User: The target is a polysaccharide deacetylase from Corynebacterium: MRRTRFFTHSLAALTLAVSTALPSVATAAELPKLPAPGIPAPQLQVPADVRKEIDRIEEDAYNALPKELQNNPIFAGSSRPQAPRSKDKKKPSAKDNKQGADKHHKSNQHSQSVADAACSNCVAVTYDDGPGELTAQVLDTLKAKDAHASFMVLAPKAYAHPELLRRMKAEGHTVGNHTATHPELDKLPAGQVDGEIKAGAAAIKAATGDSPRWLRPPYGATNNTVYKAAQANGQAQALWSVDTLDWKDRNTDHVCRAAVDGAQPGAIILMHDIHPTTVAATDCVIDGLRAKGLEPVSLDRLIPNPEAGRQYLNR

The starting design is a 68-residue minibinder: SLEEFLRRLPAELRAEILAEIERSPSISAERKRRVWAESPDPLAAAAEDIRNDPALFEAMRRVVRAAA

Predicted structure:
């Protein structure tokens, strides 16, 4: 199956990721100021030519419905009186303009003390493809163990679960960008790579108020085009040095052993919080890492000043 | 086709439409978890779900209209 063959080739992509050393660019350093209070955030605009195609495609999509549904008044037409329920009208960036809310987190004081003492042996546990219905269990376990991780999220899931992203941020985890449609970025033209990166970033910013500093290319599929797009969007690339193969093994004990046995200081460990067996392994992973003298921290703590575009398999 | 329609949308708008699938109770939790990692064409899979579910089709219409 193509996904299975692709995972085996992801290891080859990791070896290519080591070669980049380009300096970061300042393109993300000057984010636009939030609009003045009482002014709605900039709306997502559909280009006029795409709008014409939307109208045509909407008619074609309606006509493709089974005939029983075509005659249903609920689906009969867009001409029914219905006020726009636009998120562009209800998405006020002004509600998220409290940039100083982070200084009211006392967790940074406690985390910084502990992390400074242990950071020479820090590792990053990372979870791809969420958030979803299992993600809260991972967060509960991390909180109970006073450990931190990183979540590389998909844009549709971020829009569907914005409160989980807010919880990740509030509890000291990194929220990173895993694109919108999970494509092999190294097979896309530059404009589509940029679109995927921007869509993931927009979803994360909508939920948390912050733009992500980390991109994880799906499958680790990256090249110079992806490097340049990540750099232009102010994002470093998080690859991994430990692959648990949790998606394949679907076995909690095997996932835990792979994570713990593979870990060294500075490791980035790949897991997926979409698998019940992986979620169940979180407790064992944290305890096993600590038994080796390793401390699980967020990517932002492990690599606090990442160079935009640069690929990191580890610290 | 609906697949082609989804591919031609601005990526942010496409992600908002796809989030309606994630919220839908008619799509199994297993499908939601695995479609992005395991389908060879996640957009074709999403189009199939929308085509077969009138509530998802209407949700797509609402997202598109709100962006206009």
């Amino acid at each position: 199956m193509r996904r299975t063959r692709f995972f085996t080739h992801s290891l080859a992509a990791l070896t290519l990721a080591v070669s980049t050393a380009l300096p970061s660019v300042a393109t993300a350093a000057e984010l636009p100021k939030l609009p003045a209070p009482g002014i709605p955030a900039p709306q997502l605009q559909v280009p006029a030519d795409v709008r014409k195609e939307i109208d045509r495609i909407e008619e074609d999509a309606y006509n493709a419905l089974p005939k029983e549904l075509q005659n249903n008044p609920i689906f009969a037409g867009s001409s029914r009186p219905q006020a726009p329920r636009s998120k562009d009208k209800k998405k006020p960036s002004a509600k998220d303009n409290k940039q100083g809310a982070d200084k009211h987190h006392k967790s940074n004081q406690h985390s910084q003390s502990v992390a400074d003492a242990a950071c020479s042996n820090c590792v990053a546990v990372t979870y791809d493809d969420g958030p979803g219905e299992l993600t809260a269990q991972v967060l509960d376990t991390l909180k109970a163990k006073d450990a931190h991780a990183s979540f590389m999220v998909l844009a549709p899931k971020a829009y569907a679960h914005p409160e989980l992203l807010r919880r990740m941020k509030a509890e000291g985890h990194t929220v990173g960008n895993h694109t919108a449609t999970h494509p092999e970025l190294d097979k896309l033209p530059a404009g589509q790579v940029d679109g995927e990166i921007k869509a993931g970033a927009a979803a994360i910013k909508a939920a948390t108020g912050d733009s992500p500093r980390w991109l994880r290319p799906p499958y680790g599929a990256t090249n110079n085009t992806v490097y340049k797009a990540a750099q232009a969007n102010g994002q470093a690339q998080a690859l991994w040095s430990v692959d648990t193969l949790d998606w394949k093994d679907r076995n909690t004990d095997h996932v835990c052993r792979a994570a713990v046995d593979g870990a060294q200081p500075g490791a980035i460990i790949l897991m997926h919080d979409i698998h019940p067996t992986t979620v169940a392994a979180t407790d064992c992973v944290i305890d096993g890492l600590r038994a080796k003298g390793l401390e699980p921290v967020s990517l932002d703590r492990l690599i606090p000043n990442p160079e935009a575009g640069r690929q990191y398999l580890n610290r | 086709s609906l697949e082609e329609f989804l591919r031609r949308l601005p990526a942010e708008l496409r992600a908002e439409i796809l989030a309606e699938i994630e919220r839908s109770p008619s799509i199994s939790a297993e499908r939601k978890r695995r479609v992005w990692a395991e389908s060879p064409d996640p957009l074709a899979a999403a189009a199939e779900d929308i085509r077969n579910d009138p509530a998802l089709f209407e949700a797509m219409r609402r997202v598109v209209r709100a962006a206009a």

Where does it sit?

Expert: Its first and fifth helices face a largely hydrophobic stretch of the target, including I54, I57 and F75. Its second helix runs past target P156 and Y159, and its third reaches target E133 and I274. All structures and outcomes here are computed, not measured.

User: Each step is compared with the current lead, initially the starting design. What about F5R, in the first helix? F5 rests against target I54 and I57.

Expert: Computed binding goes down, and the variant has no reliable pose. A charged arginine is probably a poor substitute for an aromatic ring beside these isoleucines.

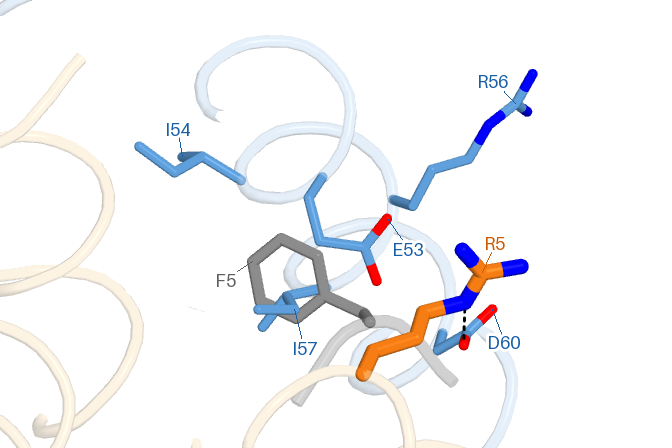
F5R near target I54 and I57, with the old side chain gray, the new one orange and target residues blue. The close-ups each come from a single predicted structure, whose polar contacts are dashed; the text counts only contacts that most of the models share.

User: And K32D, P54V and R65L together? K32's backbone hydrogen-bonds to target K157, P54 lies against target L69 and F75, and R65 forms a salt bridge with target E58 while touching S78.

Expert: Computed binding goes down sharply, leaving the placement uncertain. Leucine cannot keep the salt bridge, and valine may fit less well than proline, but no single mutation can be blamed.

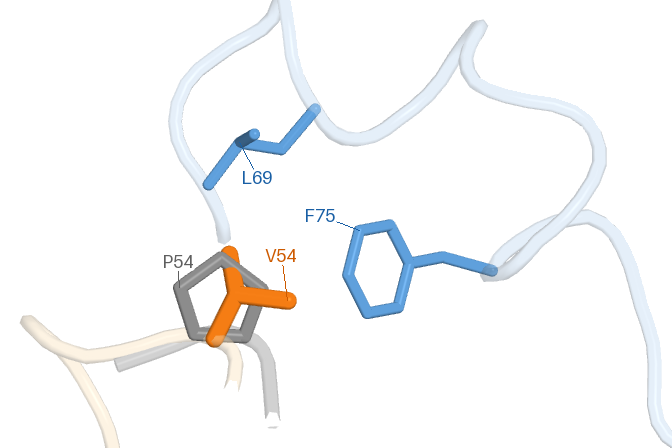
P54V, overlaid on the earlier pose, with target L69 and F75.

User: P42, in the fourth helix, only grazes target T181. What does P42T do?

Expert: It sends computed binding down, with no dependable pose. So faint a contact hardly explains that; the proline may help shape the binder itself.

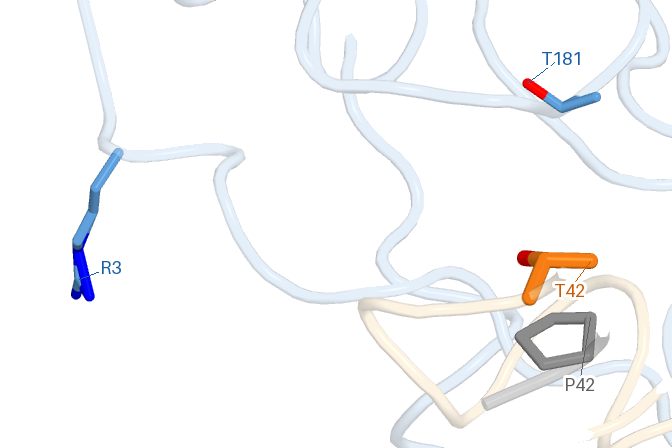
P42T with target R3 and T181.

User: R33, in the third helix, lies against target E133 and I274, forming a salt bridge with the former and a hydrogen bond to the latter's backbone. How does R33M fare?

Expert: Computed binding goes down, and no clear arrangement emerges. Methionine keeps a long side chain but can make neither polar interaction, which suggests that arginine's charged tip matters.

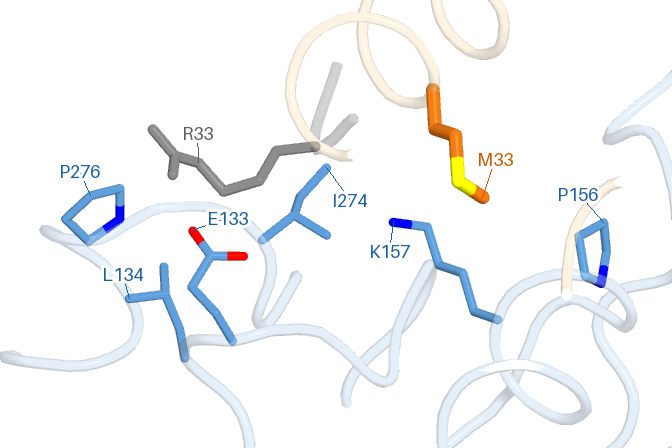
R33M, overlaid on the earlier pose, near target E133 and I274.

User: What about L9M, A11H and A19W at once? Loop residue L9 touches target I54. In the second helix, A11 meets target G195, and A19 meets target P156 and Y159.

Expert: Down goes computed binding, without a trustworthy pose. Both alanines give way to rings that might crowd the surface, though this step cannot separate the mutations.

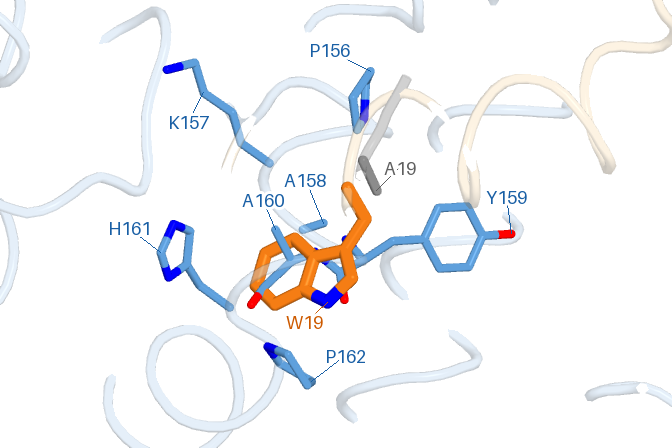
A19W, overlaid on the earlier pose, near target P156 and Y159.

User: E12, also in the second helix, sits against target A199 and A202. What happens with E12L?

Expert: Computed binding goes up, making this the current lead. The binder shifts and L12 meets target Y159, while L9 leaves target I54 and A15 leaves target A155. Leucine against the tyrosine ring may help, although the rearrangement makes the cause uncertain.

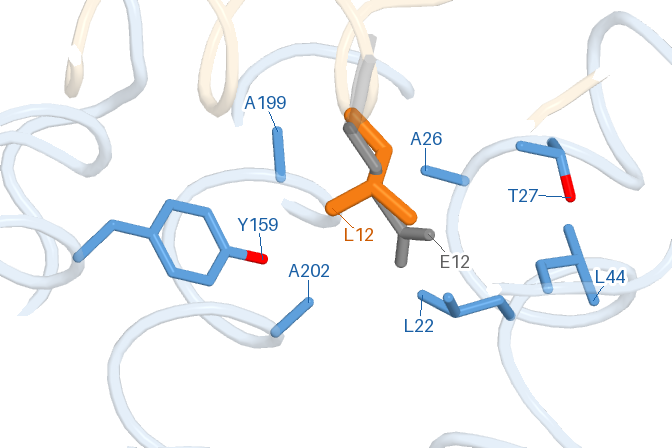
E12L near target Y159, A199 and A202.

User: A67, late in the fifth helix, just brushes target L44. And A67V?

Expert: Here computed binding goes down and the pose is unresolved. The contacts offer little explanation, though branched valine generally suits a helix less well than alanine.

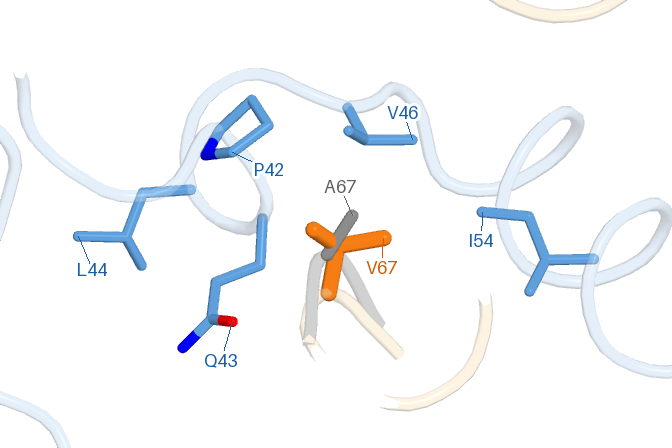
A67V near target L44, V46 and I54.

User: Loop residue P40 has no persistent contact with the target. What comes of P40G?

Expert: Computed binding goes up, and the current lead now carries E12L and P40G. G40 only skims target F6 and F7, but the binder repositions: W36 gains target P156 and K157, and A11 gains target E196. A15 leaves target Y159, K32 loses its hydrogen bond, and R34 moves away from the like-charged target R250. A more flexible loop plausibly lets the helices settle better.

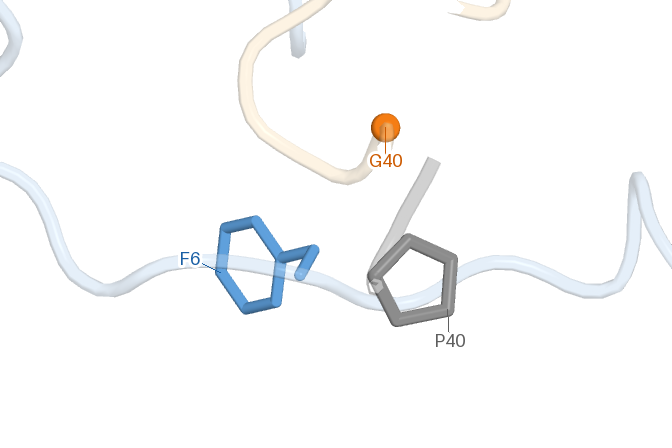
P40G, with the old binder overlaid on the new pose, beside target F6.

User: How about L12A, E58R and A67V together? L12 now lies against target L44 and A199. The binder's own E58, in the fifth helix, makes no lasting contact, and A67 grazes target L44 and V46.

Expert: Computed binding goes down a long way, with no credible placement. A67V was already unfavorable alone in the previous lead, and alanine offers less packing surface than leucine, but each mutation's share is unknown.

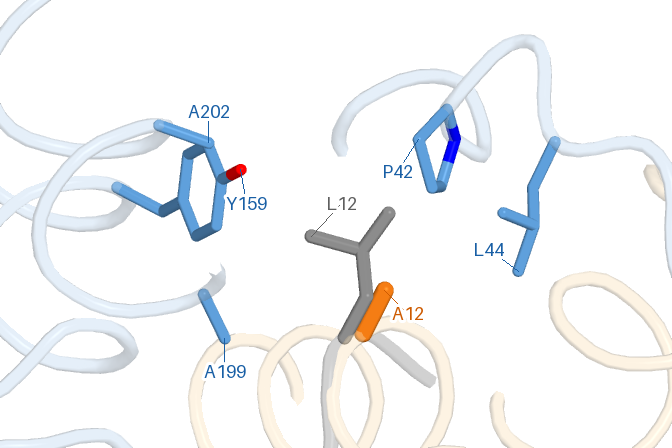
L12A, overlaid on the earlier pose, near target L44 and A199.

User: L18, in the second helix, presses on target P156. What does L18S give?

Expert: Computed binding goes down steeply, and the complex becomes uncertain. Small, polar serine probably cannot cover the proline ring as leucine does, and may also weaken the helix.

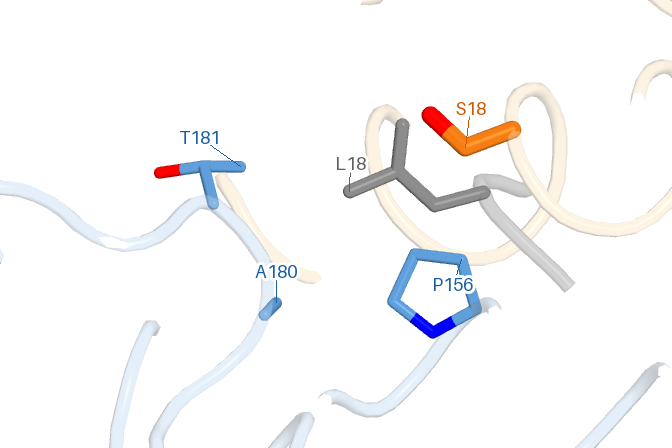
L18S with target P156, A180 and T181.

User: Loop residue A37 lightly touches target R250, I274 and H275. What about A37E?

Expert: Computed binding stays about level, so the current lead stands. In the shifted pose E37 only brushes target R250, while R33 loses its contact with target L134 and its hydrogen bond to target I274. Any attraction between the opposite charges may be offset by those losses.

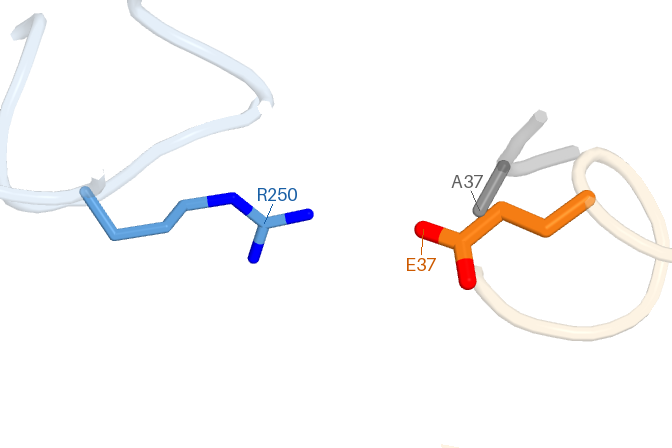
A37E, with the old binder overlaid on the new pose, beside target R250.

User: And A19W alone? A19 currently rests on target P156.

Expert: Computed binding goes down heavily, with no convincing pose. The second helix probably lies too close to the target here to admit tryptophan, which also fits the earlier combination containing A19W.

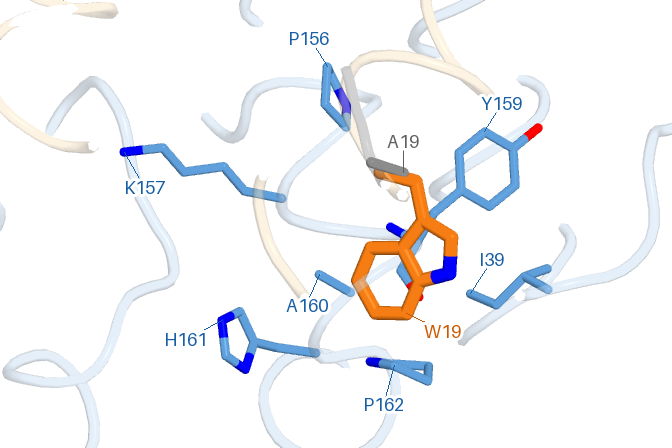
A19W, overlaid on the earlier pose, near target P156, Y159 and A160.

User: What does E58R do by itself, given that binder E58 has no stable contact with the target?

Expert: With that charge reversal, computed binding goes down. R58 finds no steady partner either, but the binder moves: R61 loses its salt bridge to target E58 and its contact with target S78, and R33 leaves target L134. The effect looks indirect; perhaps the added positive charge unsettles nearby R61.

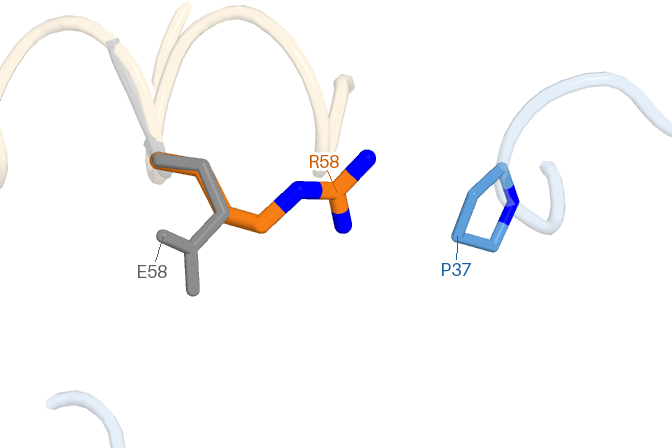
Binder E58R, with the old binder overlaid on the new pose, near target P37.

User: What about A11V, L12E and A37E together? A11 touches target G195 and E196, L12 touches target L44 and A199, and A37 skims target R250, I274 and H275.

Expert: Computed binding goes up, and this becomes the current lead, keeping P40G and restoring the original E12. As the pose changes, V11 sits against target G195 and A199, E12 touches target L44, and E37 forms a salt bridge with target R250 while contacting H275. R65 gains a salt bridge to target D55, whereas R14 loses target T181 and its bridge to target E196.

Valine's extra bulk and the E37 charge pair may both help, but A37E alone was neutral, and no mutation can take sole credit. Leucine at position 12 is evidently dispensable in this combination.

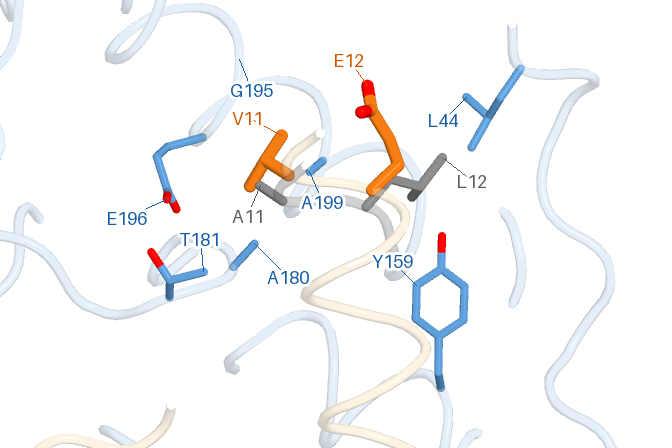
A11V and L12E near target L44, G195 and A199.

User: E16, in the second helix, has no regular target contact in the current lead. How does E16L turn out?

Expert: Computed binding goes up, so the mutation is kept. The binder adjusts, bringing L16, A15 and A19 against target Y159, while R23 gives up its hydrogen bond to that residue's backbone. Leucine likely offers the aromatic ring a better hydrophobic surface than glutamate does.

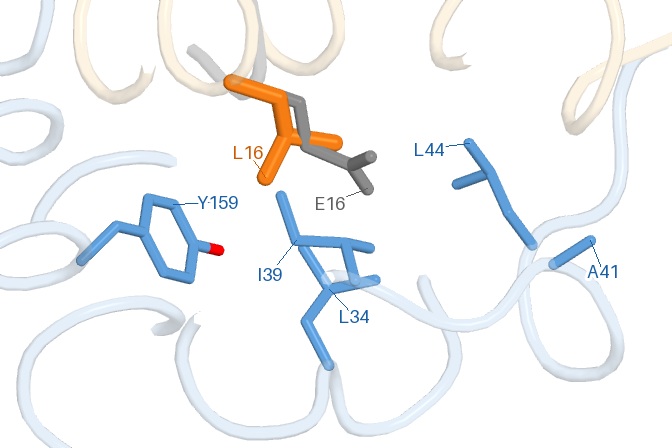
E16L near target I39, L44 and Y159.

User: Which design is best overall?

Expert: The one carrying A11V, E16L, A37E and P40G. Its computed binding is far above the starting design's, and its interface is confidently predicted.

Its sequence is: SLEEFLRRLPVELRALILAEIERSPSISAERKRRVWEESGDPLAAAAEDIRNDPALFEAMRRVVRAAA

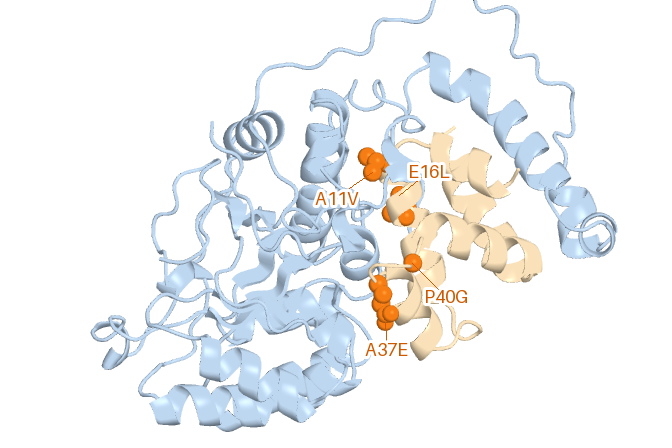
The final complex, with the target pale blue, the binder pale orange and side chains that differ from the start as orange spheres.

User: What does this target want from a binder?

Expert: The predictions favor a close, nonpolar face on the second helix: leucines at binder positions 16 and 18 against target Y159 and P156, with a small alanine at 19. V11 covers target G195 and A199, and W36 spreads across target L154, P156, K157, T181 and H182, though neither has been varied alone.

They also favor arginine at binder position 33, pairing with target E133 and the backbone of I274. Binder E37 complements target R250, with a gain seen only in combination, and glycine is preferred to proline at loop position 40.

On the target's hydrophobic stretch, binder F5 meets I57, binder V64 meets I54, and binder P54 and F57 meet F75. Alongside them, binder R61 and R65 pair with target E58.

In the binder, the predictions argue against arginine at 5, serine at 18, tryptophan at 19 and methionine at 33. P42T, A67V and E58R are disfavored too, so a position with little target contact is not necessarily free to change.